The target is an RES domain-containing protein from Xanthomonas.

Target sequence: MTVIEIFPSAGVGLVKLGMSRAEVHAVMGAPSTSFRKVPTSAYPTDAWHHNGFQVFYGGIEPSVEFIELSANCGFEVLCLGQRVFSTPASRLVEKFLAVTPFDSFDKELGYSYVFPALELALWRPDMEEPQGEYFSTVDIGCVGYFSRKIPAESTGET

Starting binder: MERVIEILGIRFDAHRDVYHVRVITDLGRRIVVRVPAEYIQSEDFNFYDLDVDDPRLRIGAEIED

Structure prediction before any mutation:
């Protein structure tokens, strides 16, 4: 299995945050599919490896601002020396916590762990075993993507 | 028929080949709907036509406590 490394706030493998779409295509080849993940997205999301490697663009001259990897991406994904999708979720969180704290105010804490200093988030759809033993997704953002959080608006509205 | 009025976030669940879509509905609920990846990637898909009561799509997790 091919190894790919996450460089927090910087990139994943050959794809770097801040690249143009043309530069991404030069290093990754043509995406398997492109689609607007949300109807109001200004730019299409590019996807490879059965949607397991997704690149998101933003800004005025669109550039990579966010990368999402899923467990089915076909790579052994490494970050800070850890195997992101094959290390048990509680263990992985311990290892990353030893480096920097996660956002303890995350509304989905347990399913989601955001590490602002790394511009990185881990996610799983389930918390109970066996489906919840491992994370399913890791997100990598440019500087400020996670760390510039908008304060919570309201409580108990609905 | 309960309908989506705002999309809060979307995540890919590779095991189920679905997107978990966090939404606000026209009844004011904050819920997660599982949408097959093939639906989202189709040219005719529209989140705002989605029937959140469709039993094939309904997932019981709410985002707001």
């Amino acid at each position: 299995m091919t190894v790919i490394e996450i460089f927090p706030s910087a990139g994943v493998g050959l794809v770097k945050l801040g690249m143009s779409r043309a530069e991404v295509h030069a290093v990754m080849g043509a995406p398997s599919t492109s689609f607007r993940k949300v109807p109001t997205s200004a730019y299409p999301t590019d996807a490879w490896h059965h949607n397991g490697f997704q690149v998101f663009y933003g800004g005025i001259e669109p550039s990579v601002e966010f990368i999402e990897l899923s467990a089915n991406c076909g790579f052994e994904v490494l970050c800070l020396g850890q195997r992101v999708f094959s290390t048990p979720a509680s263990r992985l969180v311990e290892k990353f916590l030893a480096v920097t704290p996660f956002d303890s105010f995350d509304k989905e804490l347990g399913y989601s762990y955001v590490f602002p200093a790394l511009e990185l988030a881990l996610w799983r759809p389930d918390m109970e075993e066996p489906q919840g033993e491992y994370f399913s997704t890791v997100d990598i953002g440019c500087v400020g993507y996670f760390s510039r959080k908008i304060p919570a608006e309201s409580t108990g509205e609905t | 028929m309960e309908r989506v009025i705002e999309i809060l976030g979307i995540r890919f669940d590779a095991h189920r080949d679905v997107y978990h879509v966090r939404v606000i509905t026209d009844l004011g609920r904050r819920i997660v709907v599982r949408v097959p990846a093939e639906y989202i990637q189709s040219e005719d898909f529209n989140f705002y036509d989605l029937d959140v009561d469709d039993p094939r799509l309904r997932i019981g997790a709410e985002i707001e406590d």

All structures and changes in binding described here are computer predictions, not laboratory measurements.

Round 1 changes D to G at binder position 13, and the variant is predicted to bind worse. D13 lies in the binder's first strand, against target W123 and P125. With glycine, the binder cannot be placed reliably, perhaps because losing the side chain both removes packing and loosens the strand. The starting binder remains the working design.

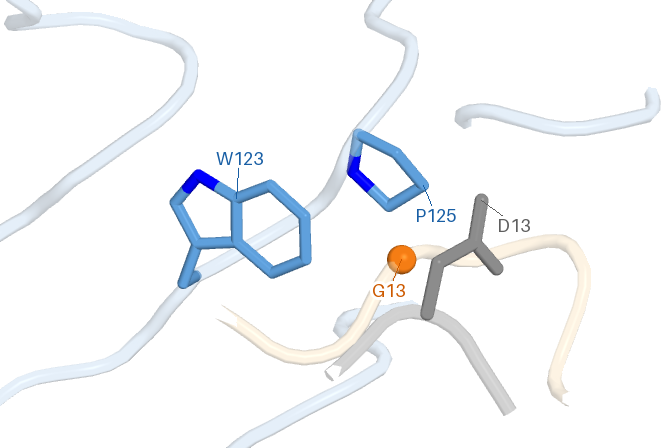
D to G at position 13, overlaid on the earlier pose, with the old side chain gray, the new residue orange, and target W123 and P125 blue. Dashes in these pictures mark polar contacts in a single prediction; the text goes by what most predictions agree on, which may be fewer bonds.

Round 2, F to L at position 47, is expected to enhance affinity. Both side chains rest on target P39, but binder N46 now reaches that proline while binder I7 leaves it. The smaller leucine may let its loop settle more comfortably there. L47 is kept.

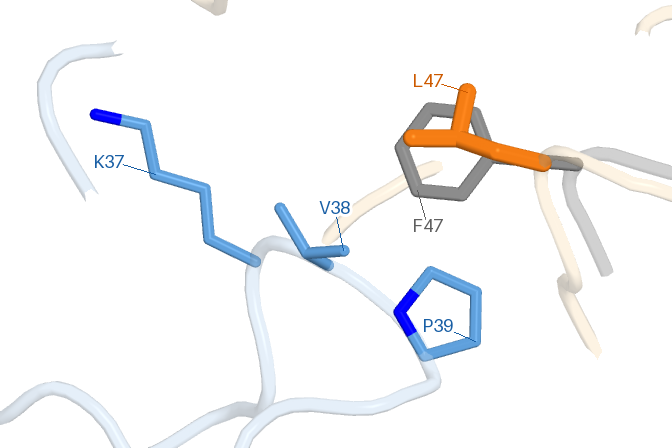
F to L at position 47, beside target K37, V38 and P39.

Round 3 combines L to H at position 8, F to K at 12 and N to F at 46. It underperforms badly in silico and is dropped. No dependable complex emerges. F12 had packed against target N51 and hydrogen-bonded through the backbone to T137, so lysine may put a charge where a ring fits better, though the other changes could contribute.

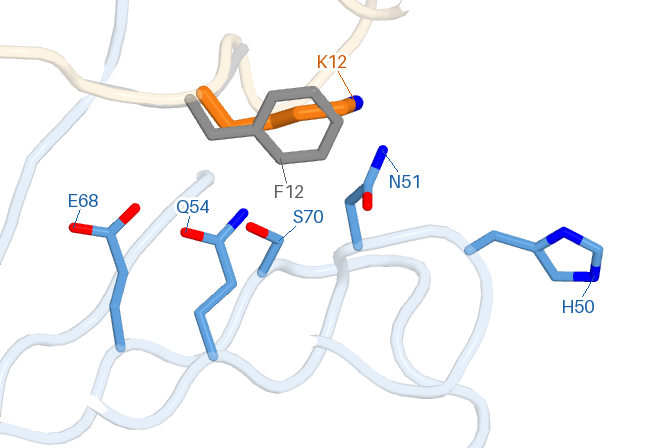
F to K at position 12, overlaid on the earlier pose near target H50, N51 and S70.

Round 4 changes F to W at position 12, A to P at 14 and I to H at 63, and is predicted to strengthen binding. The larger ring at 12 spreads across target H50, N51, S70 and N72, while loop position 14 moves from N72 to S70 and S136. Binder H15 and D17 gain hydrogen bonds to target S136 and H50, respectively. Proline may stiffen the loop in a useful shape, but its effect is not isolated. All three changes carry forward, including H63, which has no lasting target contact.

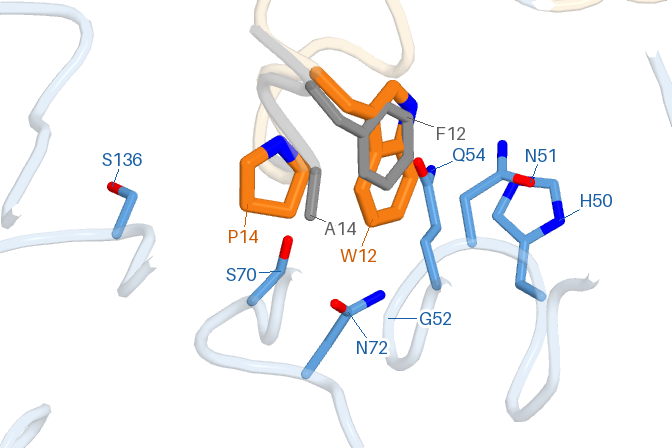
F to W at position 12 and A to P at 14, with target H50, N51, S70, N72 and S136.

Round 5 tries P to E at position 14, which is expected to reduce affinity sharply. The binder has no reliable placement. Glutamate probably frees the backbone that proline constrained, and its long, charged side chain may fit poorly against target S70 and S136. P14 stays.

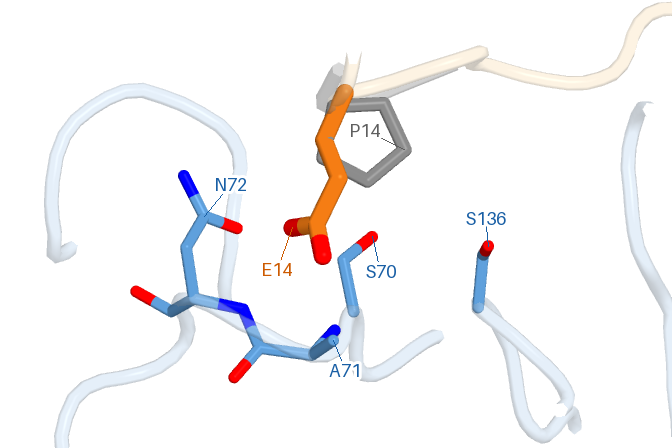
P to E at position 14, overlaid on the earlier pose near target S70, N72 and S136.

In round 6, P to R at position 14, R to E at 34 and N to Y at 46 give a variant predicted to bind far worse. Again the complex is uncertain, and nothing is kept. Setbacks with either charge at 14 suggest that proline's compact ring matters, although this round also replaces N46, which touched target P39.

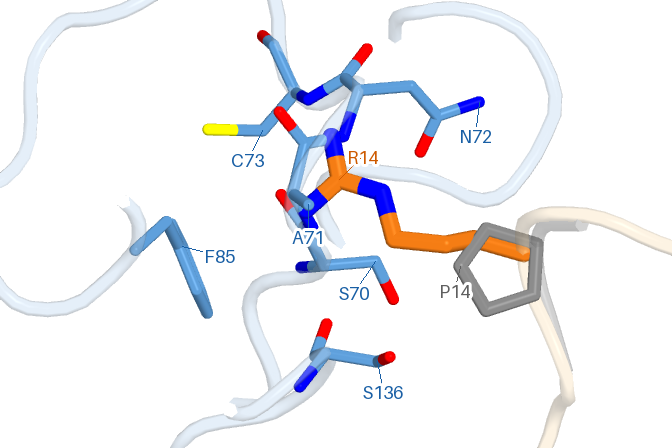
P to R at position 14, overlaid on the earlier pose near target S70, N72 and S136.

Round 7 changes I to L at position 10, D to N at 17 and R to L at 30, and is predicted to weaken binding greatly. L10 still meets target K37, and position 30 has no steady partner either way. N17, however, loses the hydrogen bond to target H50, and binder W12 also leaves that histidine. The carboxylate may suit H50 better than a neutral amide does. The working design stands.

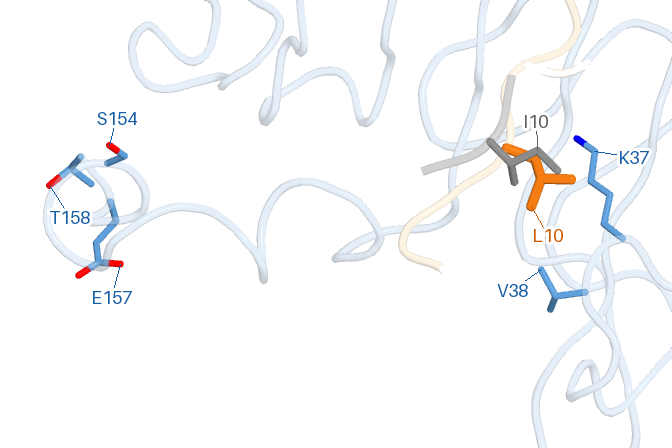
I to L at position 10, beside target K37 and V38.

Round 8 brings W to Y at position 12, Y to F at 19 and P to F at 55. This variant outperforms the working design in silico and replaces it. Y12 retains packing on target N51, hydrogen-bonds to the backbone of H50, and makes backbone hydrogen bonds with E68 and T137. F19, lacking a hydroxyl, gives up a hydrogen bond to target Q54 but packs against F35 as well as K37. Either aromatic swap could explain the gain; F55 has no stable contact.

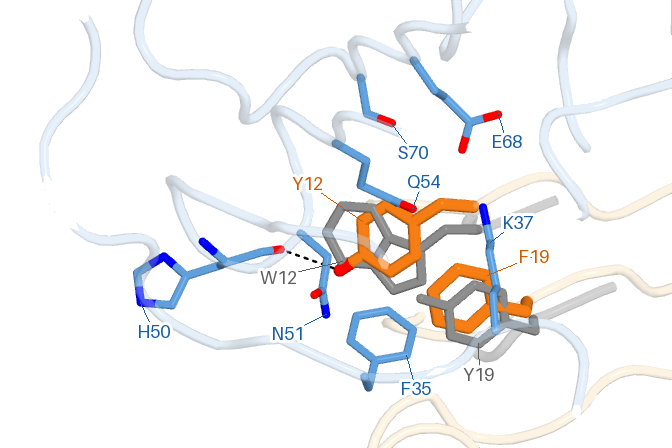
W to Y at position 12 and Y to F at 19, with target F35, K37, H50 and N51.

Round 9 changes H to D at position 15, R to S at 22 and Y to L at 48, and is expected to reduce affinity greatly. Position 15 loses its hydrogen bond to target S136, positions 47 and 48 both leave target P39, and the binder shifts. A new hydrogen bond from S22 to target E108 apparently cannot compensate, and the variant is discarded.

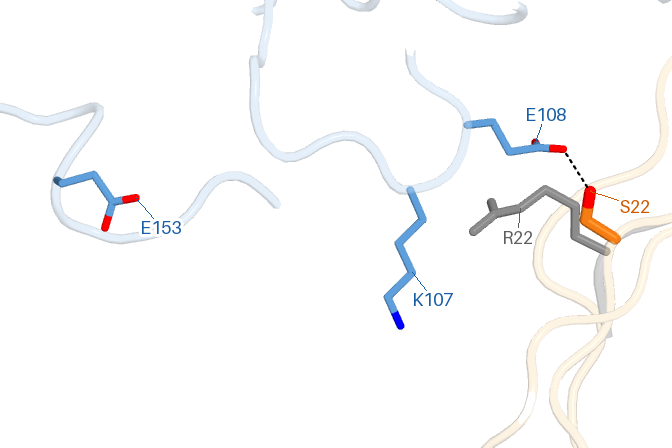
R to S at position 22, near target K107 and E108.

Round 10 makes Y to G at position 12, Q to F at 41 and A to M at 61. The result is predicted to bind much worse, has no trustworthy placement, and is set aside. Glycine removes the ring lying on target N51, while phenylalanine cannot reproduce Q41's hydrogen bond to that same residue. Either loss could be responsible.

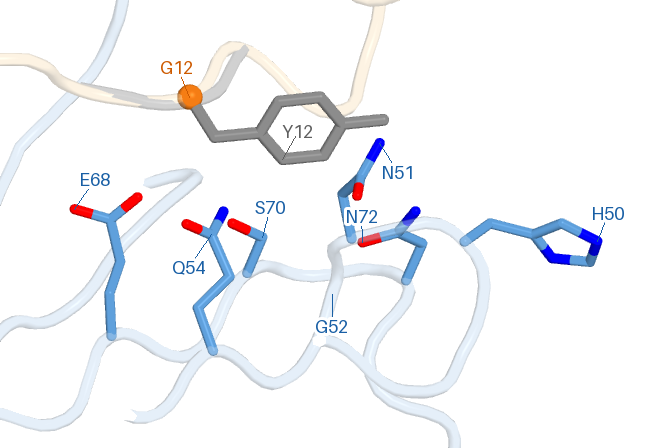
Y to G at position 12, overlaid on the earlier pose near target H50, N51 and E68.

Round 11, with R to Q at position 11, F to M at 19 and Y to W at 48, underperforms in silico. Each new side chain keeps its predecessor's packing partners, but the salt bridge from position 11 to target D139 becomes a hydrogen bond, and binder Y12 loses its bond to the target H50 backbone. The missing charge pair is one plausible cause. None of these changes is retained.

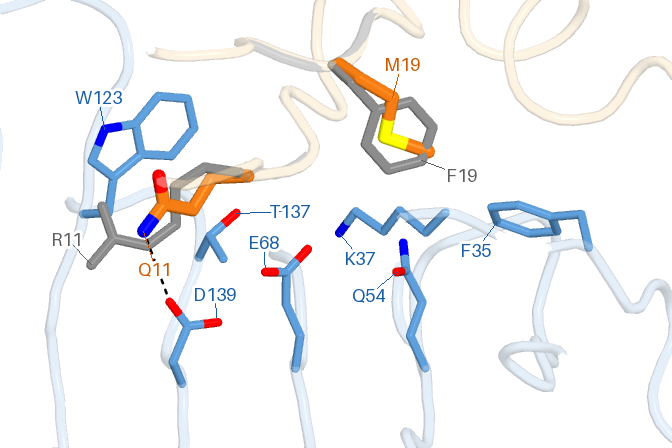
R to Q at position 11 and F to M at 19, with target F35, K37, W123 and D139.

Round 12 changes I to T at position 10 and leaves predicted binding about the same. Threonine is branched like isoleucine, which suits a strand, and it preserves packing on target K37 while adding a hydrogen bond to it. Binder L47 loses touch with target P39, possibly offsetting that gain. The working design keeps I10.

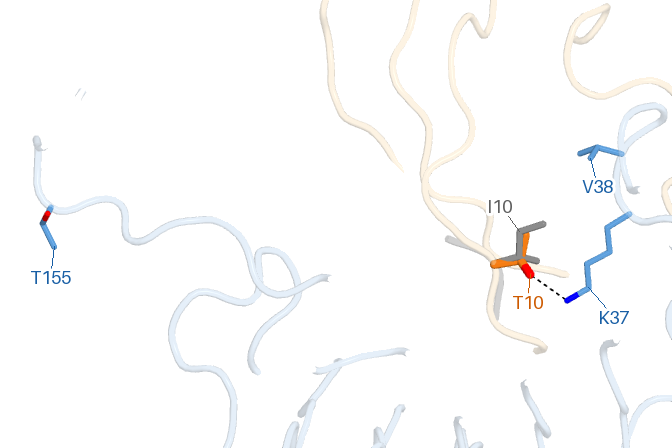
I to T at position 10, beside target K37 and V38.

Round 13 combines I to P at position 40, L to F at 47 and E to I at 64, and is predicted to weaken binding. P40 still touches target F35, but its neighbour Q41 loses both F35 and N51, suggesting that proline distorts the binder's helix. Position 47 also moves from target P39 to K37, so the cause may be shared. The set is dropped.

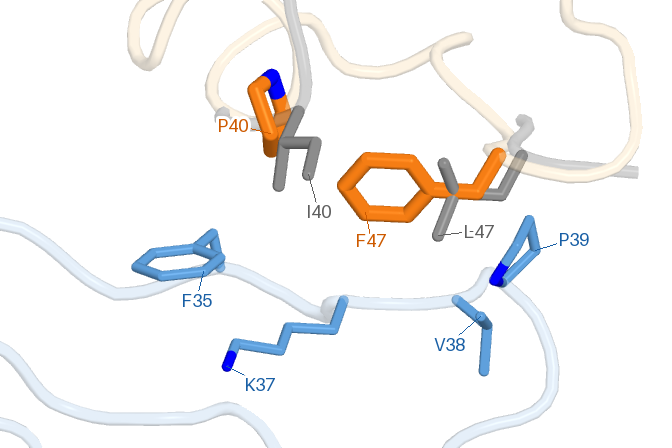
I to P at position 40 and L to F at 47, with target F35, K37 and P39.

In round 14, H to K at position 15, H to K at 20 and L to S at 47 are expected to reduce affinity severely. No convincing complex is found, and the working design stands. The replaced residues had engaged separate target patches: H15 at S136, H20 at W123 and P125, and L47 at P39. Flexible lysines and a small serine may fill these sites poorly.

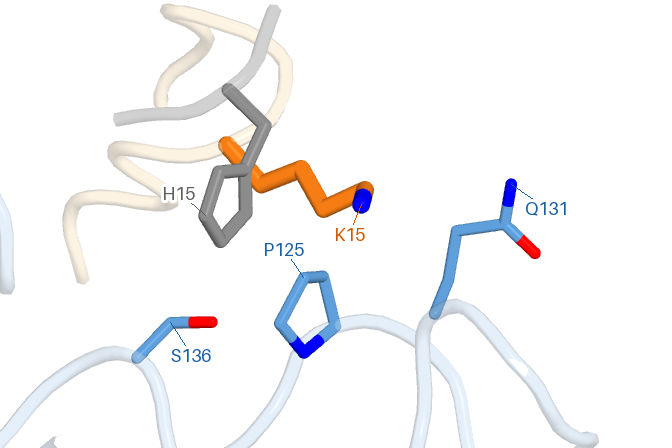
H to K at position 15, overlaid on the earlier pose near target P125, Q131 and S136.

Round 15 changes only R to D at position 22, and the variant is predicted to bind worse. From the binder's second strand, arginine lay against target E108. Aspartate puts a negative charge beside that glutamate, making repulsion a likely explanation. R22 stays.

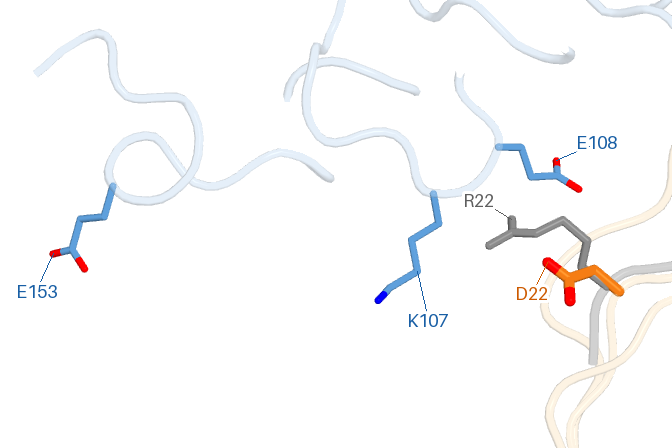
R to D at position 22, near target K107 and E108.

Round 16 tests R to K at position 11, Q to M at 41 and N to W at 46. It underperforms in silico and is not adopted. K11 preserves the salt bridge to target D139, and W46 still meets P39. M41 packs against target T33 and F35 but lacks glutamine's hydrogen bond to N51. That loss may matter, though the contacts offer no decisive explanation.

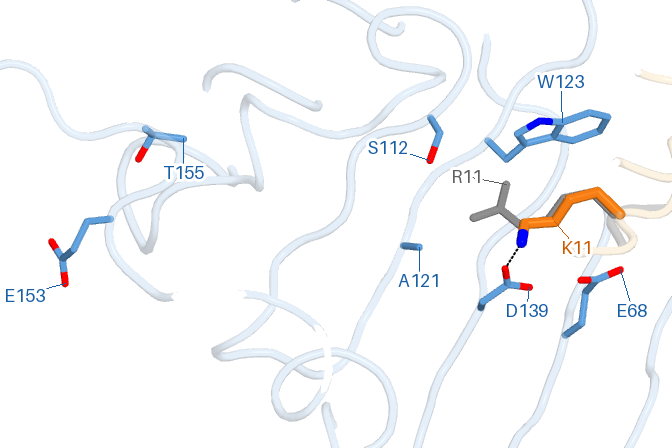
R to K at position 11, with target S112, W123 and D139.

Round 17 changes I to T at position 10, R to I at 34 and I to P at 59, and is predicted to strengthen binding. T10 again hydrogen-bonds to target K37, I34 has no steady partner, and P59 gains a backbone hydrogen bond with target Y111. Since T10 alone made little difference, the newly engaged loop is a plausible source of the gain, though the changes may act together. All three enter the working design.

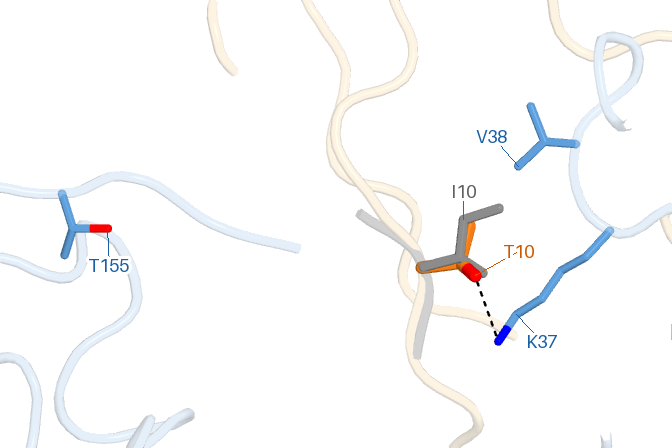
I to T at position 10, with target K37, V38 and T155.

Round 18, with R to M at position 22, I to V at 40 and R to I at 58, is expected to reduce affinity. M22 and V40 keep the same partners. I58 loses arginine's salt bridge to target E108 and its packing on Y111, and binder P59's bond to Y111 disappears too. Release of this loop seems the likeliest cause, and the changes are dropped.

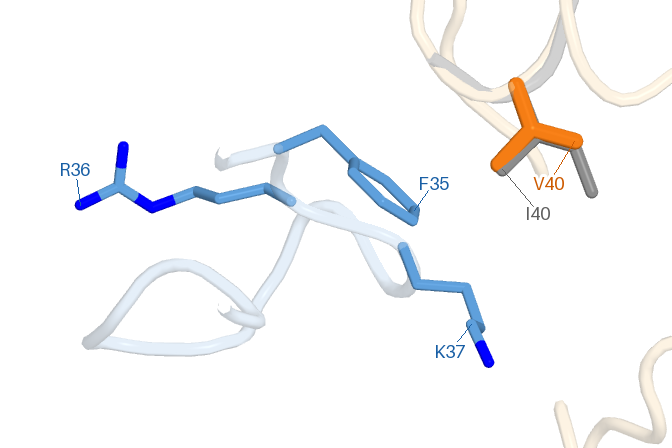
I to V at position 40, beside target F35, R36 and K37.

The best design is the one from round 17, which carries the changes of rounds 2, 4, 8 and 17. Its interface is modelled with confidence, and it is predicted to bind far better than the starting binder.

Final sequence: MERVIEILGTRYDPHRDVFHVRVITDLGRRIVVIVPAEYIQSEDFNLYDLDVDDFRLRPGAEHED

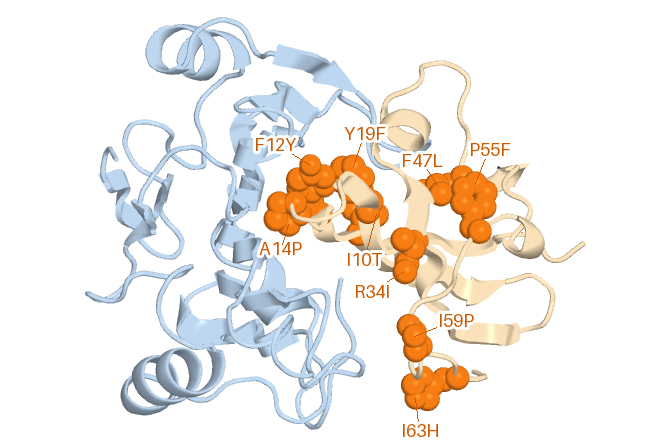
The whole final complex, with the target pale blue, the binder pale orange, and side chains that differ from the start as orange spheres.

Against this target, the predictions favor a binder anchored by its first strand and the loop that follows. They favor arginine at 11 for target D139 and W123, an aromatic residue such as tyrosine at 12 against N51, and proline at 14 against S70 and S136. Binder D13 and H20 cover target W123 and P125, while binder H15 and D17 supply hydrogen bonds to target S136 and H50.

Around that centre, they favor hydrophobic side chains at 19 and 40 for target F35 and K37, glutamine at 41 for N51, and leucine at 47, flanked by N46 and Y48, for P39. Arginines at 22 and 58 suit target E108, with the loop at 58 and 59 resting on Y111. Many of these preferences come from grouped changes and remain tentative. The clearest things to avoid, each tested alone, are glycine at 13, glutamate at 14 and aspartate at 22.